# Fitting a nanobody to an acidic, partly hydrophobic helical surface

How should a binder meet a surface where carboxylates sit beside greasy side chains? Covering nonpolar atoms is usually favorable, but burying an acid costs energy unless a partner replaces its water. That is the problem posed by this helical site on a nuclear pore complex subunit from Flavobacteriales.

Target sequence: MENINYLATEKTPEVNFDFQKGEFLVRGISIPENTVDFYHGLIFALREYAKDPQPNSILRIGLEYFNTSTSVIILKILNALEMAETSKVEVIWYYEEDDIEMEEVGLDFKEMTSVSFNLHPVEDLYAV

Starting nanobody: EVQLVESGGGLVQAGGSLRLSCVASGIDVSESYLAWYRQPPGNERDWVATIGRRLILFADSVKGRFTVSRDNAKNTLYLQMNSLEPEDTATYYCWDRRNKIWGQGTLVTVSS

Predicted starting complex, target first:
Amino acid sequence: MENINYLATEKTPEVNFDFQKGEFLVRGISIPENTVDFYHGLIFALREYAKDPQPNSILRIGLEYFNTSTSVIILKILNALEMAETSKVEVIWYYEEDDIEMEEVGLDFKEMTSVSFNLHPVEDLYAV
Amino acid sequence: EVQLVESGGGLVQAGGSLRLSCVASGIDVSESYLAWYRQPPGNERDWVATIGRRLILFADSVKGRFTVSRDNAKNTLYLQMNSLEPEDTATYYCWDRRNKIWGQGTLVTVSS
């Protein structure tokens, strides 16, 4: 599988998917004009990865802001990683320390997935 | 013992509305992660909606027409279904993700 690297824009996050290392990053702002168009290929690639994953997989999510349609996408990403049954999967939800709303959103996703999901407060989402 | 009991199903004409209830015992609805699923005749159960602390998520097929709410005093989860279509005909189930418990379901039939 070829790695996927998207630069951040004002409406879409930075994305770095390294399938050889099992290391995945989604960071920034997610308010795409067409959410399906932006994420469909990423979700497909994660589902394909889950069929023959690395022994360890880590997804780092650090979203400063996202729209409602991205919420369902995040759930689909988590469900795709649940399919990687032969991998030790960890998800790290980064949020800025004083962002109570984003912390509570992270707690909701933690309860909605069976993969290891850990919340990590930071001062700067972009310094991780 | 955790139990979930759905009610409020029935026959309704297309364009109509129904409110379903899921009465819980053995858990606190205000602290729970509950979902609505539906099973159309002859088909598998499909996800409809999930409610958490901040997130309320809906399947694309019902977004904008259905809402969810809690009544903590009655320990009840509601599904408000508006602008019903014949394709919404199904048995509707409440599900507790944490305890993996289903309710018995309530039948909704939408006629044209």
């Amino acid at each position: 599988m070829e790695n996927i690297n998207y630069l951040a824009t004002e409406k879409t996050p930075e994305v770095n998917f390294d399938f050889q290392k099992g290391e995945f990053l989604v960071r920034g702002i997610s308010i795409p004009e067409n959410t399906v168009d932006f994420y469909h290929g990423l979700i497909f690639a994660l589902r394909e990865y889950a069929k023959d994953p690395q022994p360890n997989s880590i997804l780092r999510i650090g979203l400063e802001y996202f729209n409602t349609s991205t919420s369902v996408i995040i759930l689909k990403i988590l469900n795709a990683l649940e399919m990687a049954e032969t991998s030790k999967v960890e998800v790290i939800w980064y949020y800025e320390e004083d962002d109570i709303e984003m912390e509570e959103v992270g707690l909701d996703f933690k309860e909605m997935t069976s993969v290891s999901f850990n919340l990590h407060p930071v001062e700067d989402l972009y310094a991780v | 013992e955790v139990q979930l009991v759905e009610s409020g199903g029935g026959l309704v004409q297309a364009g109509g509305s129904l409110r379903l209830s899921c009465v819980a015992s053995g858990i606190d609805v205000s602290e729970s992660y509950l979902a609505w699923y539906r099973q159309p005749p002859g088909n598998e159960r499909d996800w409809v909606a999930t409610i958490g602390r901040r997130l309320i998520l809906f399947a694309d097929s019902v977004k904008g027409r259905f809402t969810v709410s809690r009544d903590n005093a009655k320990n009840t989860l509601y599904l408000q279904m508006n602008s019903l279509e014949p394709e919404d005909t199904a048995t509707y189930y409440c599900w507790d993700r944490r305890n993996k418990i289903w309710g018995q379901g309530t039948l909704v039939t939408v006629s044209s």

All structures and binding outcomes here are computer predictions, not measurements. Numbering runs sequentially along each chain, not by an antibody scheme. Each round edits the baseline, the best design so far.

## Round 1

Q: What does R53H+R54G do to the binder's CDR2?

A: It brings a large predicted loss, and no reliable pose emerges. Both arginines donate backbone hydrogen bonds to target Asp108, while Arg54 also forms a salt bridge with target Glu104 and lies against Glu101 and Val105. Glycine may sacrifice that packing and loosen the loop.

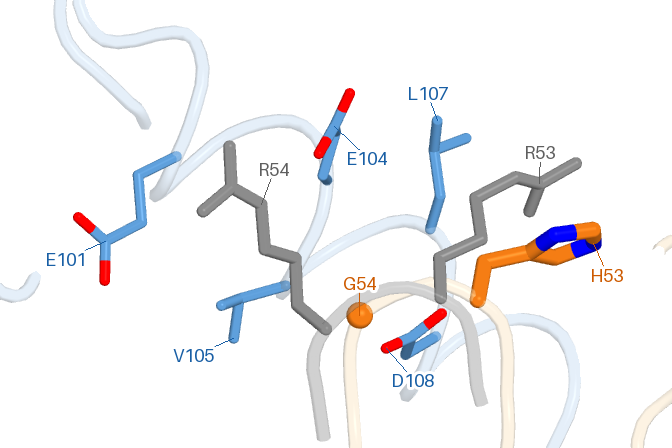
R53H+R54G overlaid on the earlier pose, with old side chains gray, new ones orange, and target residues, including Glu104, Val105 and Asp108, blue. These views use one predicted model apiece and draw its polar contacts as dashes; a bond that most other predictions lack is treated as absent in the text.

## Round 2

Q: How does L57V+R98D, spanning CDR2 and CDR3, fare?

A: It scores far below the baseline, with no dependable placement. Binder Leu57 reaches target Ser71 and Met112, and binder Arg98 pairs with target Glu111. Valine may fall short, or aspartate may repel the glutamate.

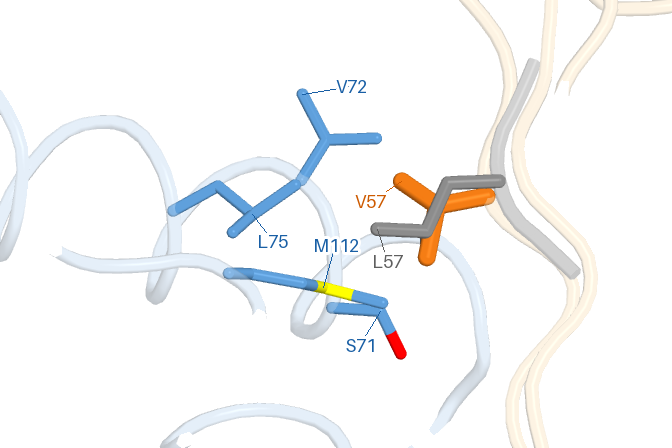
L57V beside target Ser71, Val72, Leu75 and Met112.

## Round 3

Q: What follows from R53K+L55N in CDR2?

A: The design is much less likely to bind, by the model, and its pose is uncertain. Binder Leu55 nestles among target Val105, Asp108, Phe109 and Met112. Lysine preserves the charge at 53, so polar asparagine in this mostly hydrophobic patch is the likelier cause.

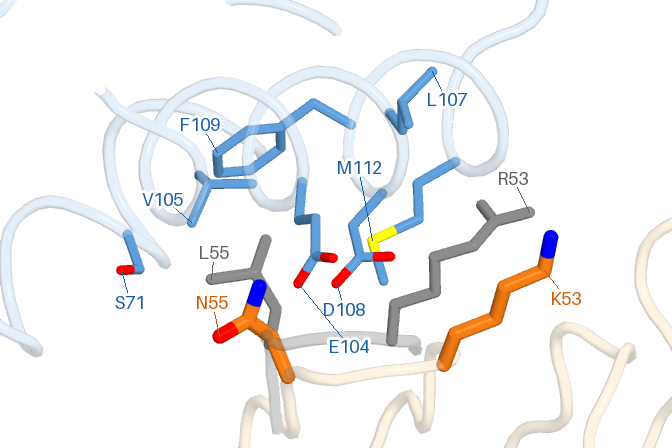
R53K+L55N overlaid on the earlier pose, near target Val105, Asp108, Phe109 and Met112.

## Round 4

Q: And T50F+L55N, in the same loop?

A: The predicted loss is again large, without a trustworthy pose. Binder Thr50 rests on target Met112, where phenylalanine might crowd. Asn55 is a repeated suspect, though neither round isolates it.

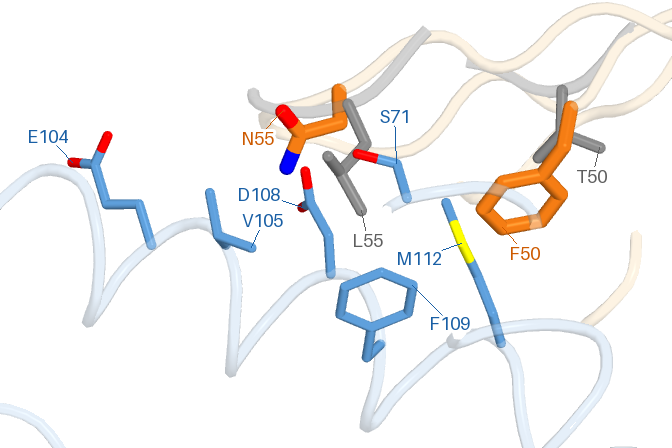
T50F+L55N overlaid on the earlier pose, near target Val105, Phe109 and Met112.

## Round 5

Q: What happens with D28L+R54V, in CDR1 and CDR2?

A: The design is predicted to bind more tightly and becomes the baseline. Binder Val54 gives up the salt bridge and the contact with target Glu101, but retains packing against Glu104 and Val105 and the backbone bond to Asp108. Binder Leu57 now reaches target Leu75. Compact packing may suit this spot, although position 28, without lasting contact before or after, could contribute indirectly.

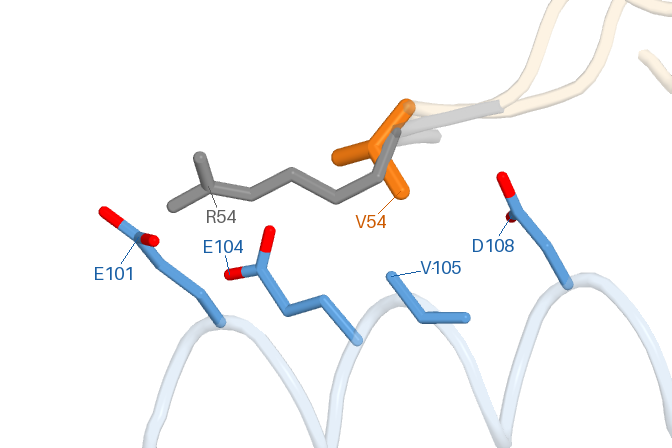
R54V beside target Glu101, Glu104, Val105 and Asp108.

## Round 6

Q: Where does Y33K+V54R, also in CDR1 and CDR2, land?

A: Far below the baseline, with no convincing pose. Binder Tyr33 hydrogen-bonds to target Asp108 and covers Glu111 and Met112. Arg54 docks in the starting design, so exchanging the ring for a flexible lysine probably does more of the damage.

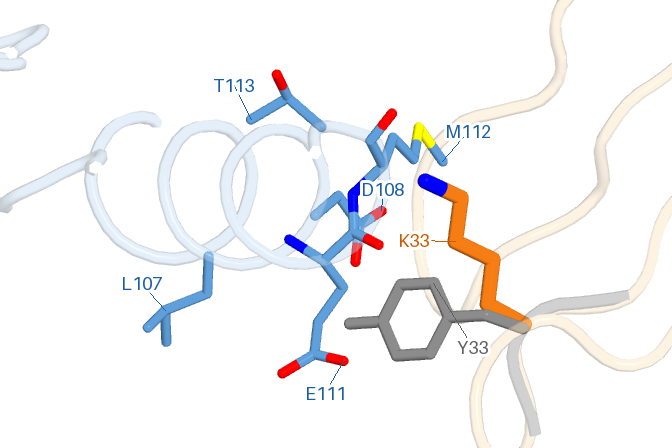
Y33K overlaid on the earlier pose, near target Asp108, Glu111 and Met112.

## Round 7

Q: What about Y33W+G52D, in those same loops?

A: Predicted binding is much weaker, and the model cannot settle the pose. Tryptophan is bulkier than tyrosine and lacks its hydroxyl. Binder Gly52 grazes target Asp108 and Met112, so aspartate there may add crowding and repulsion.

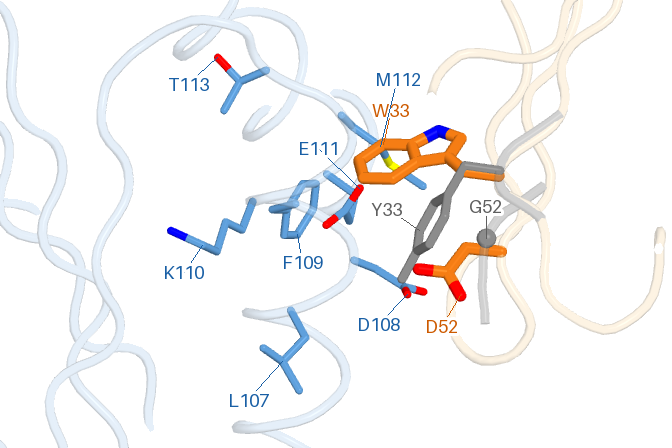
Y33W+G52D overlaid on the earlier pose, near target Asp108, Glu111 and Met112.

## Round 8

Q: What does R97A do in CDR3?

A: It scores level with the baseline and is not kept. Binder Arg97 lies against target Met112 and hydrogen-bonds to the backbone of Glu111 and Met112. Alanine merely brushes Glu111, and binder Tyr33 loses its Met112 contact. Arginine's bonds apparently bring little net benefit.

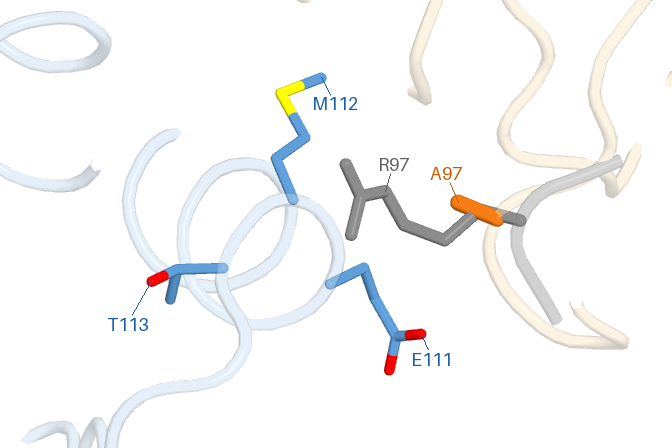
R97A beside target Glu111, Met112 and Thr113.

## Round 9

Q: How does Y33H+L55M, across CDR1 and CDR2, compare?

A: It gives a large predicted loss. Binder His33 keeps the hydrogen bond to target Asp108 but no longer packs against it, and binder Met55 misses target Met112. Binder Asp60 also loses its salt bridge to target Lys76, and binder Arg97 its bond to the Glu111 backbone. Exact shape seems to matter, though neither edit is isolated.

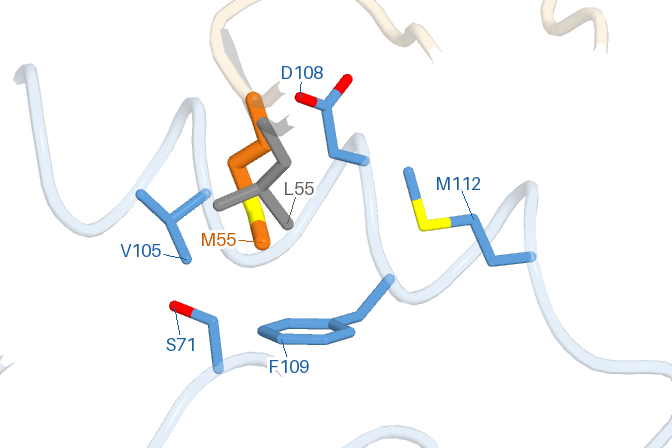
L55M beside target Val105, Asp108, Phe109 and Met112.

## Round 10

Q: What comes of V54P in CDR2?

A: Binding becomes far less likely, by the model, and no firm pose remains. Binder Val54 bonds through its backbone to target Asp108. Proline has no amide hydrogen to donate and restricts the loop's shape, and either could explain the result.

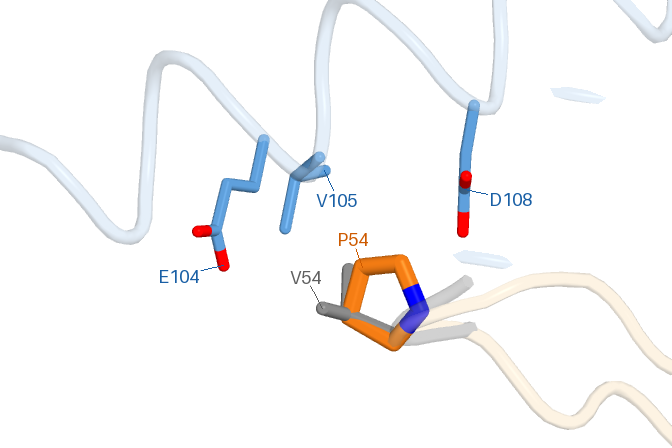
V54P beside target Glu104, Val105 and Asp108.

## Round 11

Q: What is the effect of T50V+R53H in CDR2?

A: Predicted binding is essentially unchanged, so the baseline stays. Binder Val50 meets target Met112 as threonine does. Binder His53 keeps the backbone bond to target Asp108 but drops the salt bridge that Arg53 makes to Glu104 in this baseline. Binder Tyr33 and Arg97 also shed interactions with Met112. The charge at 53 looks dispensable.

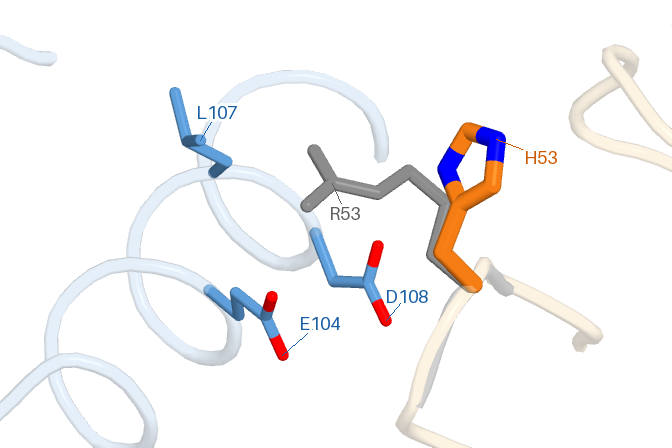
R53H beside target Glu104, Leu107 and Asp108.

## Round 12

Q: How does the model judge R53Q+F58Y, both in CDR2?

A: It scores above the baseline, and both edits carry forward. Binder Gln53 retains the backbone bond to target Asp108 without the Glu104 salt bridge, and either ring at 58 only skims target Val72. Binder Arg97 loses its bond to the target's Glu111 backbone. These contacts do not explain the gain.

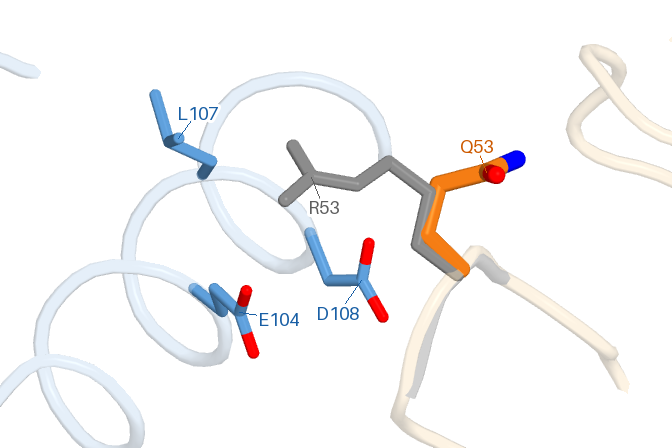
R53Q beside target Glu104, Leu107 and Asp108.

## Round 13

Q: What does R98Q change in CDR3?

A: Predicted binding holds steady, and the edit is not adopted. The salt bridge to target Glu111 gives way to a glancing contact. Perhaps that ion pair barely repays the cost of displacing water.

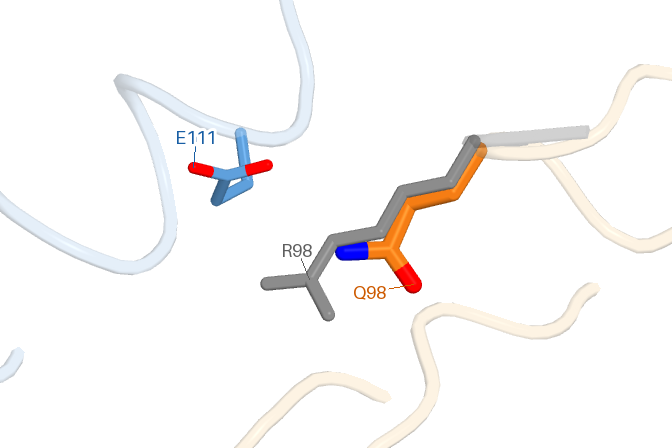
R98Q beside target Glu111.

## Round 14

Q: And R97G+R98Y, in the same loop?

A: This design is predicted to bind far more weakly. Binder Gly97 lets go of target Met112, and binder Tyr98 scarcely reaches target Glu111. Since Ala97 and Gln98 are each tolerated, lost contacts seem insufficient as a cause. Glycine's flexibility, tyrosine's bulk or removing both charges may be responsible.

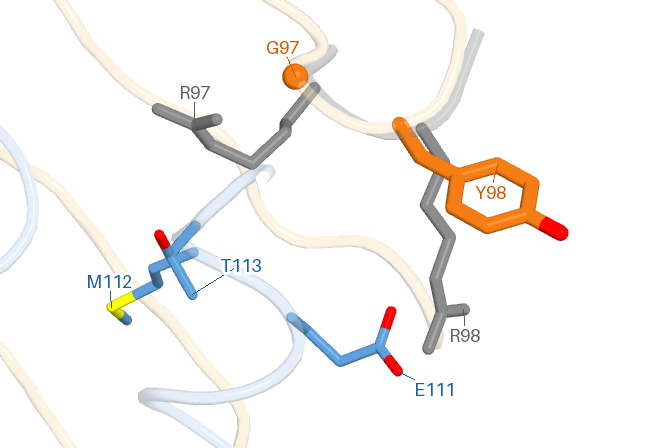
R97G+R98Y beside target Glu111, Met112 and Thr113.

## Round 15

Q: Where does R97I, in CDR3, leave the design?

A: It yields a predicted gain and sets a new baseline. Binder Ile97 sits against target Met112, as arginine does. A branched hydrocarbon plausibly makes that contact more cheaply, with no charge to desolvate and less motion to freeze.

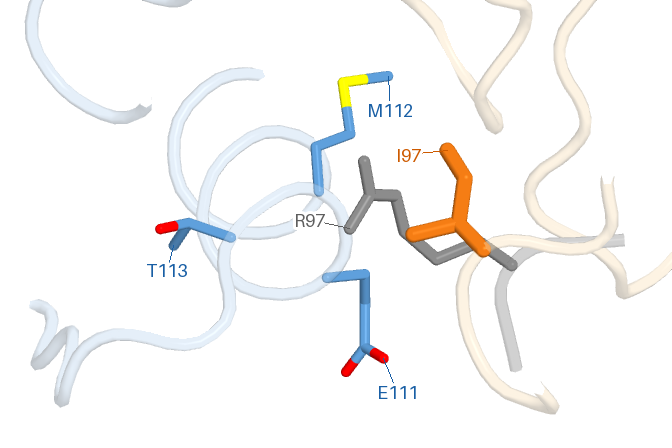
R97I beside target Glu111, Met112 and Thr113.

## Round 16

Q: What results from L28T+Q53P, in CDR1 and CDR2?

A: The predicted loss is large. Binder position 28 still makes no stable contact, but Pro53 forfeits the backbone bond to target Asp108, and binder Val54 slips off target Val105. Proline's missing amide hydrogen is again a likely cause.

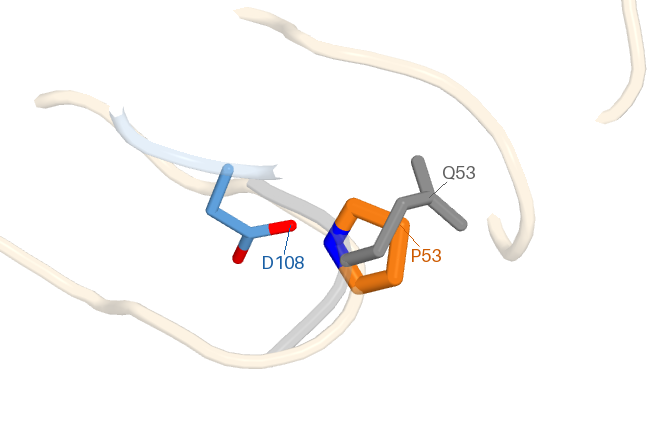
Q53P beside target Asp108.

## Round 17

Q: How does I56T+R98G, in CDR2 and CDR3, perform?

A: It scores about even with the baseline, which stands. Neither residue at binder position 56 engages the target consistently, and Gly98 abandons the salt bridge to target Glu111. As with glutamine, that pairing appears optional.

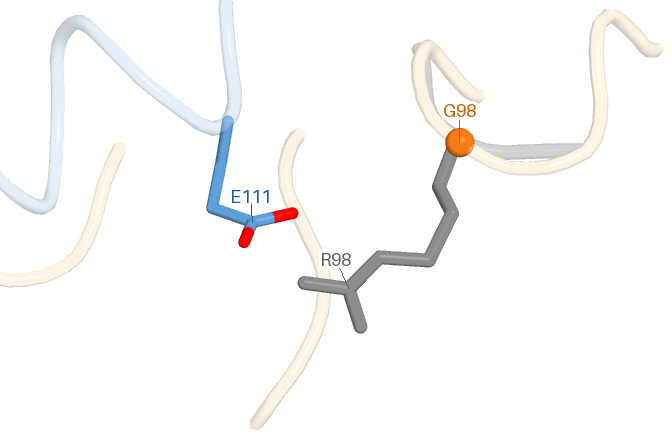
R98G beside target Glu111.

## What this target wants

The best design carries D28L+R53Q+R54V+F58Y+R97I and is predicted to bind far more tightly than the start, with a confidently modelled interface.

Final sequence: EVQLVESGGGLVQAGGSLRLSCVASGILVSESYLAWYRQPPGNERDWVATIGQVLILYADSVKGRFTVSRDNAKNTLYLQMNSLEPEDTATYYCWDIRNKIWGQGTLVTVSS

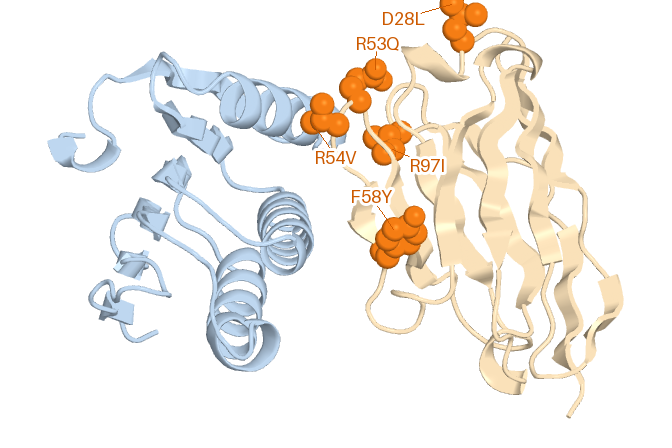
The whole final complex, with the target pale blue, the binder pale orange, and side chains that differ from the start as orange spheres.

The predictions favor meeting target Asp108 with neutral hydrogen bond donors: binder Tyr33 and the backbone of positions 53 to 55. Around them, they favor fitted nonpolar packing. Binder Val54 lies on target Glu104 and Val105, and binder Leu55 on target Val105, Phe109 and Met112. Binder Thr50 and Ile97 also cover Met112, while binder Leu57 and framework Trp47 cover target Val72 and Leu75.

Despite the site's acidity, the binder's salt bridges from positions 53, 54 and 98 appear dispensable. The model disfavors proline at 54 and probably at 53. Replacing Tyr33 or Leu55, placing glycine at 54 or 97, and adding aspartate at 52 or 98 also look worth avoiding, though that evidence comes only from paired edits.